Client: The target is a STAS/SEC14 domain-containing protein from Aeromonas. What is its site like?

Target sequence: MKLQPHGHFEMQRRGQVLICRPSGPFNLAGAMAYEAQFSQQIASLRDAPWGIVEVATEFEAAGPEVLTRFRRQFGWCASNGCAFLAVVLAGSFKQYLADQVFSGLPFQGVRYFEQTDEALQWLERQLAGLV

Starting minibinder: NSKERKIVKFTIEAGGLKGTAEFEVYKPGDEAKIEVFKRFQEFIEEFTKAAEEKGIEVTDEDVALALQYLNQAIRDLV

Computed backbone of the complex, before any changes:
């Protein structure tokens, strides 16, 4: 086995919200595994506006090529019905990495939080407001 | 510690071509991590350009092996 995926993740759907919890460092194979699971999880959400809570508190790092791949994935989401993104993190390094991925993408709203429950509440309110 | 000096090393190989980088980092915590990340990006970009000028493809596997040095450096700066 030449390349092993690095990076762990959990994904949970809650109504029209996908909650993603990446942890550890990611290599490209890990990012591809994340994308595959992500795609399966959102298939049923795309019939209506949806949102993402990205819980990055245990995300450690990824190289530039991995961040570029994540940026492509989230860019696609923003153009395919994902209206709002809430990102949970702390510290300037994680903020710097998050900016590489999310800055300038065409979400209707992006907001940063240090606590997951605040992020989820905000996201659910935003989605409810689209009606 | 009143002064911490960390040495960061990167190595990448592709098609018989080997690149290395080594530098010192004095910044605390997250500032150091940001500097190391930027240096890694530059290192990979410069190596890839040099390899392409020699007709050598830098594969995802080549970069993945180099990425372990970035990940270790980030962990060492905690």
């Amino acid at each position: 086995m030449k390349l092993q995926p690095h990076g762990h993740f959990e994904m949970q759907r809650r109504g029209q919200v996908l909650i993603c919890r990446p942890s550890g460092p990611f290599n490209l194979a890990g990012a591809m595994a994340y994308e595959a699971q992500f795609s399966q999880q959102i298939a049923s959400l795309r019939d209506a506006p949806w949102g993402i809570v990205e819980v990055a508190t245990e995300f450690e790092a990824a190289g530039p090529e991995v961040l570029t791949r994540f940026r492509r994935q989230f860019g696609w989401c923003a153009s395919n019905g994902c209206a709002f993104l809430a990102v949970v993190l702390a510290g300037s390094f994680k903020q710097y990495l998050a900016d590489q991925v999310f800055s300038g993408l065409p979400f209707q709203g992006v907001r940063y939080f240090e606590q997951t429950d605040e992020a989820l509440q905000w996201l659910e309110r935003q989605l409810a407001g689209l009606v | 510690n009143s002064k911490e000096r960390k040495i960061v090393k990167f190595t990448i190989e592709a098609g018989g071509l080997k690149g290395t980088a080594e530098f010192e980092v004095y910044k605390p915590g997250d500032e150091a991590k940001i500097e190391v990340f930027k240096r890694f990006q530059e290192f990979i970009e410069e190596f890839t350009k040099a390899a392409e000028e020699k007709g050598i493809e830098v594969t995802d596997e080549d970069v993945a092996l180099a990425l372990q040095y970035l990940n270790q450096a980030i962990r060492d700066l905690v």

Consultant: The site spans helices and neighboring loops. The binder's first helix lies against target Pro64, Phe93 and Tyr96, while its second reaches target Pro25, Leu28, Glu60 and Glu65. All structures and outcomes here are computed predictions, untested by experiment.

Client: What does D60E do in the binder's second helix?

Consultant: It is predicted to be neutral, so the starting design stays. Binder Asp60 rests against target Leu28, while the longer glutamate keeps the charge and only grazes that leucine. Binder Leu65 also picks up target Leu3.

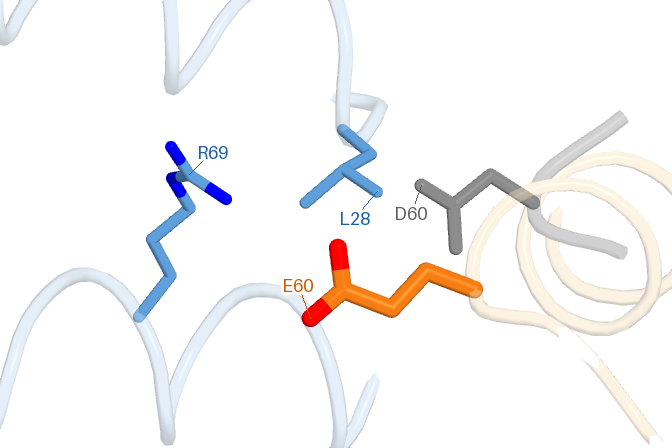
D60E with target Leu28 and Arg69, showing the old side chain in gray, the new one in orange and target residues in blue. Dashes in these pictures mark polar contacts in a single prediction; some don't hold up in repeat predictions, and the text doesn't count them.

Client: And D30W, in the first helix?

Consultant: That variant ranks lower. Binder Asp30 hydrogen-bonds to the backbone of target Ser92 and Phe93, and to the serine's side chain. With tryptophan, the binder has no reliable placement. The bulky ring probably cannot replace those polar interactions.

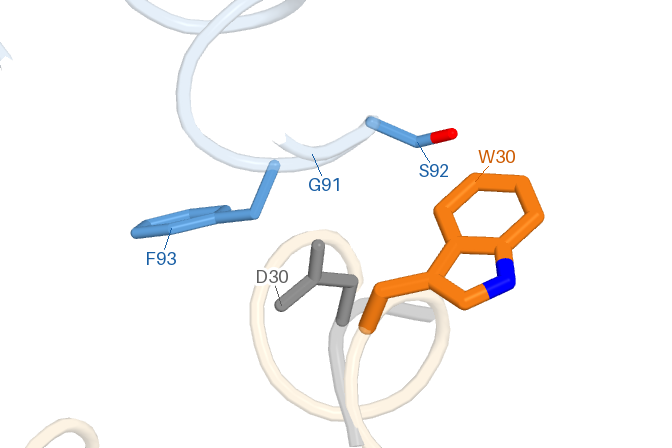
D30W beside target Gly91, Ser92 and Phe93.

Client: What about D60A?

Consultant: The ranking hardly moves. Alanine gives up the aspartate's contact with target Leu28, and binder Leu65 again meets target Leu3. The aspartate seems to contribute little here.

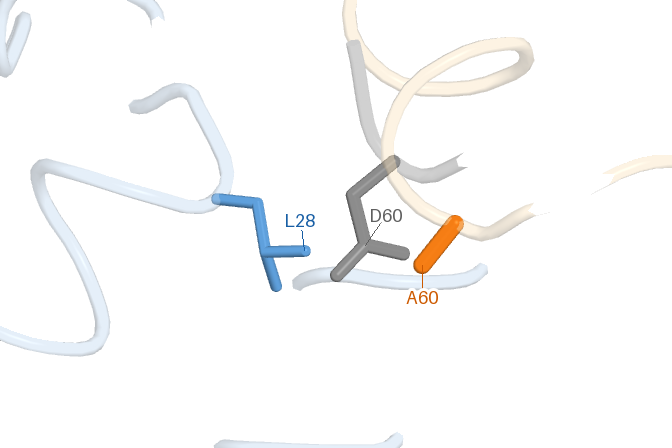
D60A with target Leu28.

Client: How does V78N fare, at the binder's C-terminus?

Consultant: It ranks higher and becomes the best design so far. Neither valine nor asparagine keeps a contact with the target from this loop position. Binder Leu65 gains target Leu3, but it does so in the neutral variants too, so the contacts do not explain the improvement.

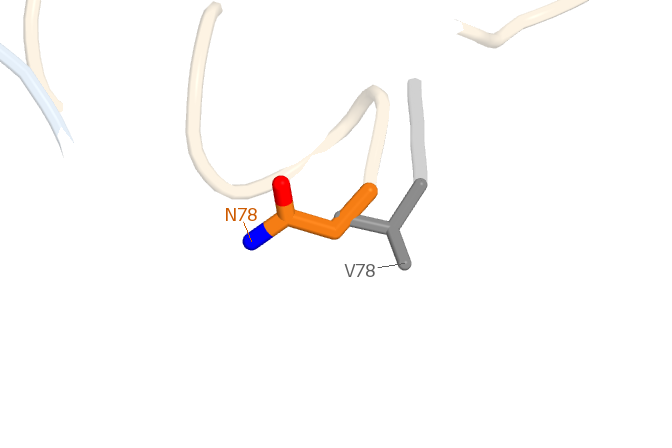
V78N, with no target residue near enough to be drawn.

Client: With Asn78 in place, what does D30N/E61R do?

Consultant: The pair underperforms in silico. Beforehand, binder Asp30 bonds to the backbone of target Ser92 and Phe93, and binder Glu61 brushes target Met1 and Lys2. Afterward, the arrangement of the complex is uncertain, and this variant alone cannot assign the blame.

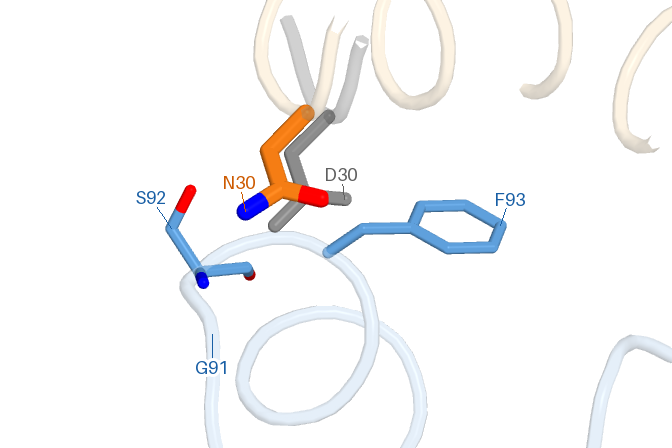
The D30N substitution of D30N/E61R, with target Gly91, Ser92 and Phe93.

Client: And Q41V, in the first helix?

Consultant: It ranks about level and is not kept. Glutamine and valine both lean on target Pro64, which suggests that this contact does not need the amide.

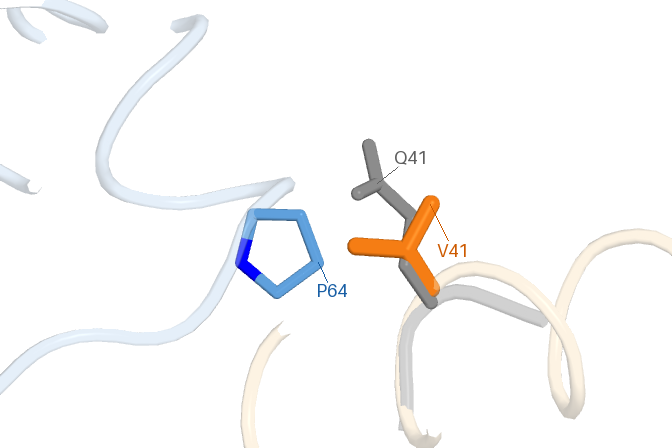
Q41V next to target Pro64.

Client: What happens with D30N alone?

Consultant: It is strongly disfavored by the calculation. Asparagine is nearly the size of aspartate, yet the fit against target Ser92 and Phe93 gives way to an uncertain placement. Those residues begin a target helix, where exposed backbone NH groups typically welcome a negative charge. The likely inference is that the carboxylate itself matters.

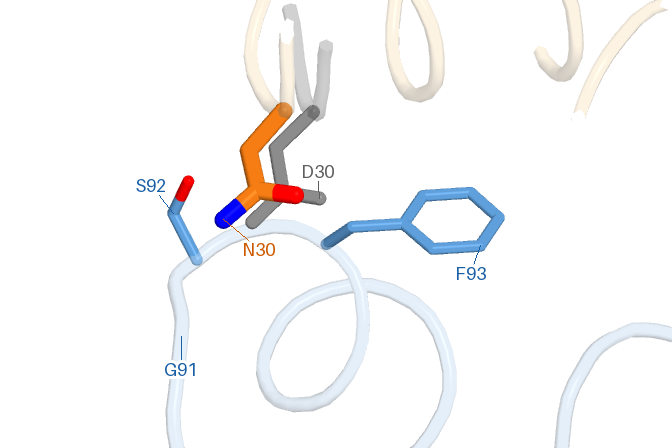
D30N with target Gly91, Ser92 and Phe93.

Client: How about L65Y/R75Y, both in the second helix?

Consultant: Together they are predicted to diminish binding. Binder Leu65 lies against target Leu3, and binder Arg75 lightly touches target Pro25 and Glu60, whereas neither tyrosine holds a contact. Losing the nonpolar contact, the positive charge near target Glu60, or both could be responsible.

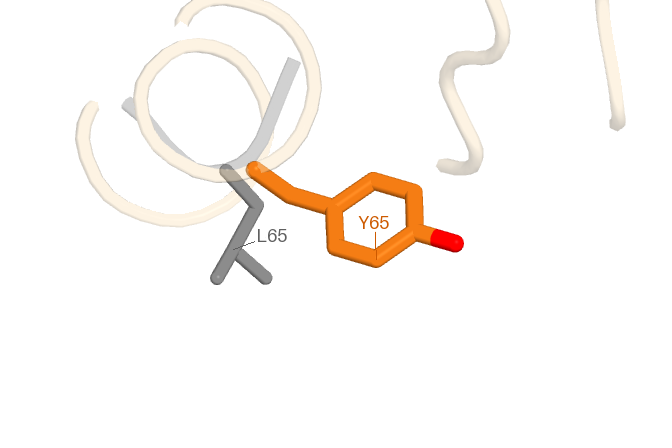
L65Y from L65Y/R75Y, with the old binder laid onto the new pose and no target residue close enough to draw.

Client: What does I34D do in the first helix?

Consultant: It ranks far lower. Binder Ile34 nestles against target Phe93 and Tyr96, and with aspartate no dependable bound arrangement emerges. Pressing a charge against those aromatic rings would probably strip away its water without supplying a partner.

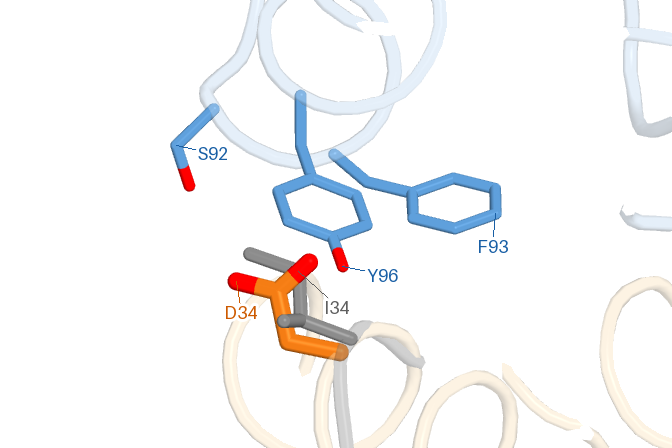
I34D laid onto the earlier design's pose, with target Ser92, Phe93 and Tyr96.

Client: And E61D, in the second helix?

Consultant: The calculation is indifferent to it, so binder Glu61 stays. Glutamate skims target Met1 and Lys2, and the shorter aspartate skims Leu3 instead. Exchanging one marginal contact for another seems to matter little.

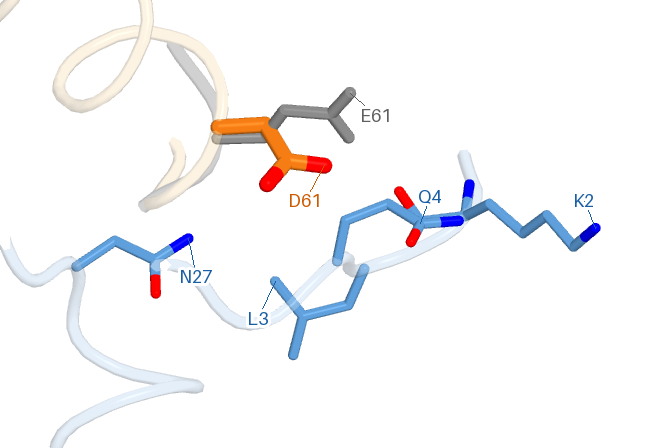
E61D with target Lys2, Leu3, Gln4 and Asn27, the old binder laid onto the new pose.

Client: What comes of D60E/Y69D?

Consultant: This variant outperforms the best design so far in silico, and both substitutions carry forward. Binder Asp60 sits near the like charge of target Glu65, whereas the longer glutamate reaches target Leu28 and forms a salt bridge with target Arg69. Binder position 69, in the same helix, has no lasting contact before or after. The salt bridge is a tempting explanation, but D60E alone is neutral in the starting design, so the credit stays with the pair.

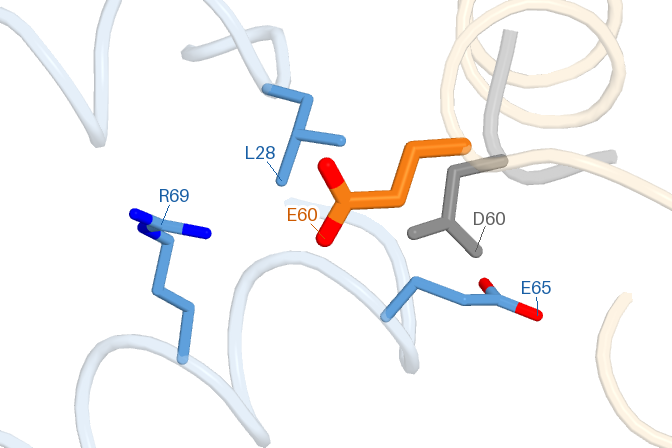
D60E from D60E/Y69D, with target Leu28, Glu65 and Arg69.

Client: What about F37L, in the first helix?

Consultant: It is predicted to be highly deleterious. Binder Phe37 fits among target Gly63, Pro64, Leu67, Tyr96 and Leu97. Leucine retains only Pro64 and Tyr96. Being hydrophobic is apparently insufficient, and the broad ring is probably needed to span this patch.

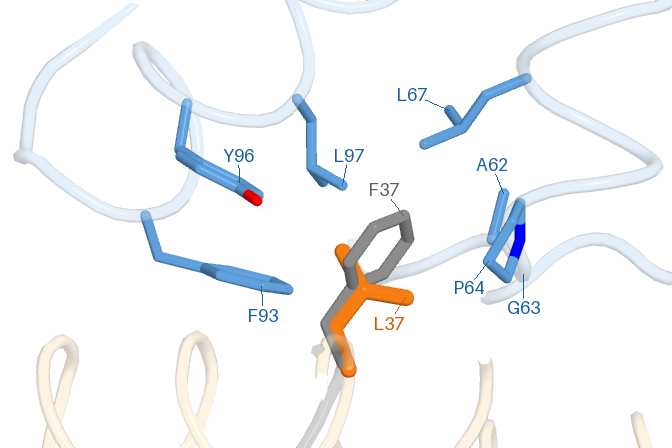
F37L among target residues including Gly63, Pro64, Leu67, Tyr96 and Leu97.

Client: And K33L/I34K?

Consultant: That variant underperforms badly in silico. Binder Lys33 lies along target Phe93 and binder Ile34 against Phe93 and Tyr96, but with the substitutions the binder cannot be placed with confidence. A charge at position 34 is a plausible cause, given I34D, although K33L may contribute.

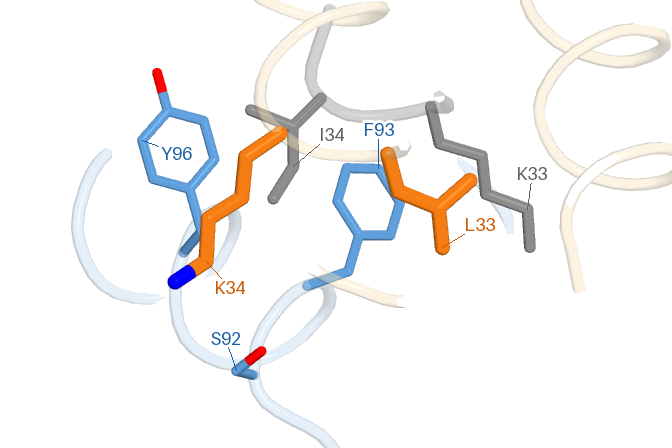
K33L/I34K with target Ser92, Phe93 and Tyr96.

Client: How does I44L do, farther along the first helix?

Consultant: It ranks far higher and is the new best design so far. Neither isomer makes a steady contact with the target. Elsewhere, binder Leu67 gains target Glu65, binder Gln68 gains target His6, and binder Asn71 gains target Ala61, while binder Asp30 loses its hydrogen bond to the side chain of target Ser92. Leucine generally suits helices better than isoleucine and may adjust how the binder's helices settle, but that is an inference.

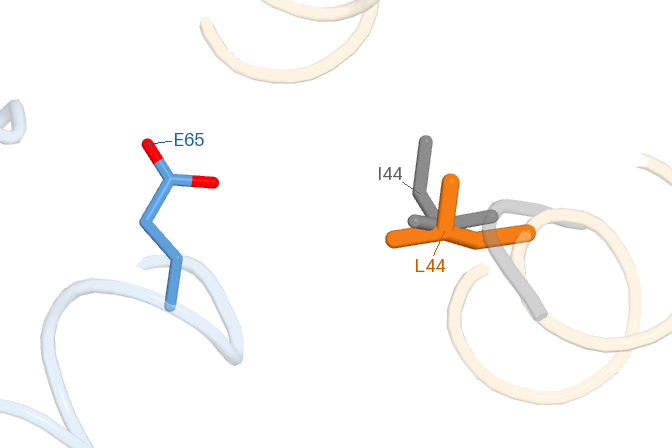
I44L with target Glu65.

Client: Building on Leu44, what does Q41I give?

Consultant: It is predicted to be neutral and is left out. Isoleucine touches target Pro64 as glutamine does. Binder Leu67 gains that proline too, while binder Glu60 and Ala64 lose target Leu28 and Leu3, respectively. As with valine, a nonpolar side chain brings no evident advantage here.

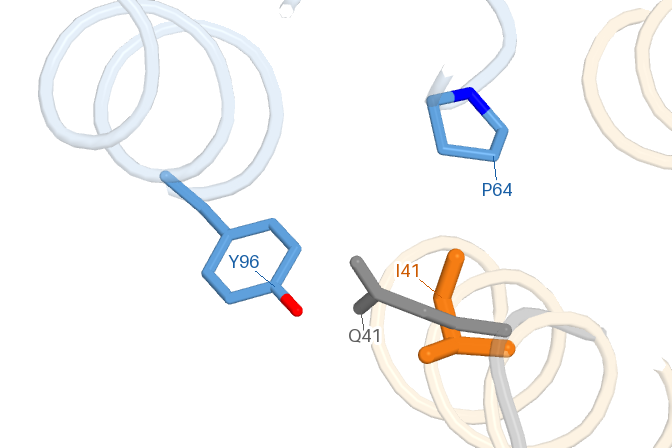
Q41I near target Pro64 and Tyr96.

Client: And D30L?

Consultant: It is predicted to diminish binding sharply. Leucine still touches target Ser92 and Phe93 but cannot make aspartate's hydrogen bonds to their backbone. The binder shifts, its Ile34 losing those same residues and its Phe37 trading target Gly63 for Phe93. New contacts, including a hydrogen bond from binder Asn71 to the backbone of target Ala61, apparently do not compensate.

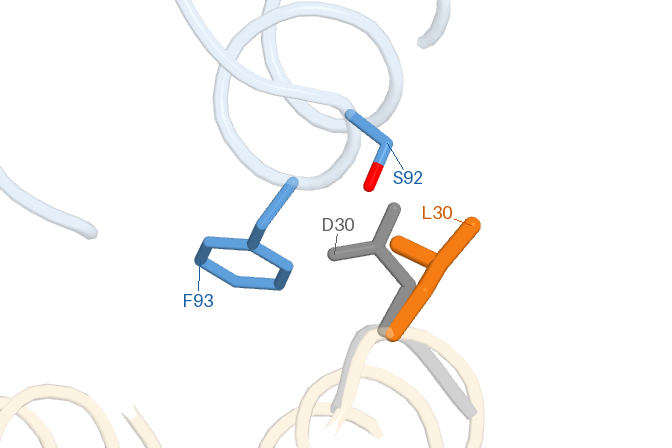
D30L with target Ser92 and Phe93, the old binder laid onto the new pose.

Client: What is the result for F37T/R75K?

Consultant: The calculation heavily disfavors it. Of the patch that binder Phe37 covers, threonine keeps only target Tyr96. Lysine at binder position 75 loses arginine's contact with target Pro25 and its salt bridge to target Glu60, and other contacts along the second helix rearrange. F37L suggests that losing the ring is costly, but the two effects are not separated here.

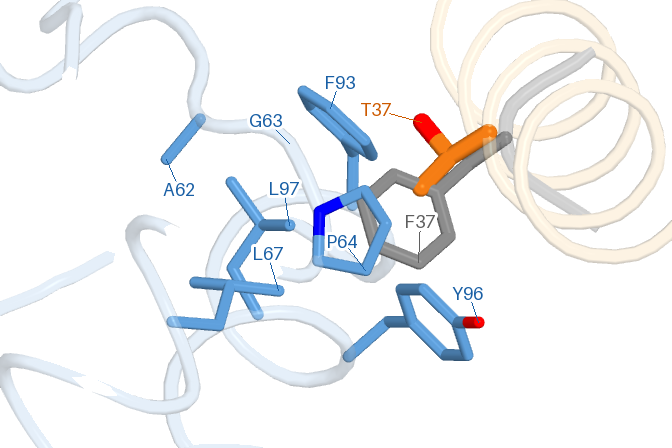
F37T from F37T/R75K, with target residues including Gly63, Pro64, Leu67, Tyr96 and Leu97.

Client: What about L67S, in the binder's second helix?

Consultant: It is predicted to be beneficial and is kept. Binder Leu67 rests against target Glu65, whereas serine hydrogen-bonds to it, and a small hydroxyl plausibly suits that carboxylate better. Binder Val63 gains target Glu65, binder Ala64 moves from target Leu3 to Leu28, and the salt bridge from binder Glu60 to target Arg69, which comes and goes between models, is present again. Binder Gln41 and Gln68 lose target Pro64 and His6, respectively.

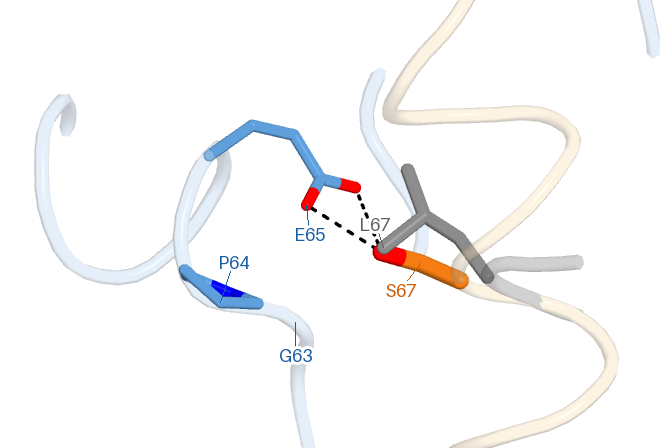
L67S with target Gly63, Pro64 and Glu65.

Client: Which design is best overall?

Consultant: The one combining I44L/D60E/L67S/Y69D/V78N. It ranks far higher than the start, and its interface is predicted with confidence.

Final sequence: NSKERKIVKFTIEAGGLKGTAEFEVYKPGDEAKIEVFKRFQEFLEEFTKAAEEKGIEVTEEDVALASQDLNQAIRDLN

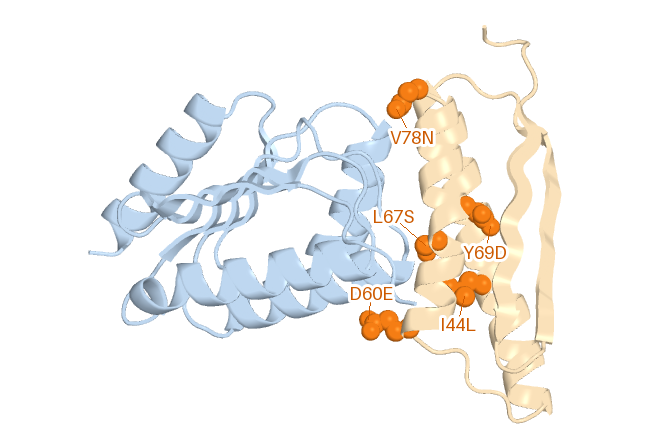
The whole final complex, with the target in pale blue, the binder in pale orange and side chains that differ from the start as orange spheres.

Client: So what does this target want from a binder?

Consultant: On the binder's first helix, the predictions favor an aspartate at position 30 to meet the backbone of target Ser92 and Phe93, a nonpolar side chain such as isoleucine at 34 against target Phe93 and Tyr96, and a phenylalanine at 37 spanning the patch from target Pro64 to Leu97.

On the second helix, they favor polar partners for the target's charges, most clearly binder Ser67 for target Glu65. The best design also pairs binder Glu60 with target Arg69 and binder Arg75 with target Glu60, though neither bridge is shown to help on its own. Away from direct contact, binder Leu44 is strongly favored and Asn78 is favored too, while Asp69 is supported only alongside D60E.

Binder position 41 tolerates valine or isoleucine, and 61 accepts either acid. The predictions argue against replacing Asp30 with an uncharged residue, even asparagine, against putting a charge at 34, and against shrinking Phe37.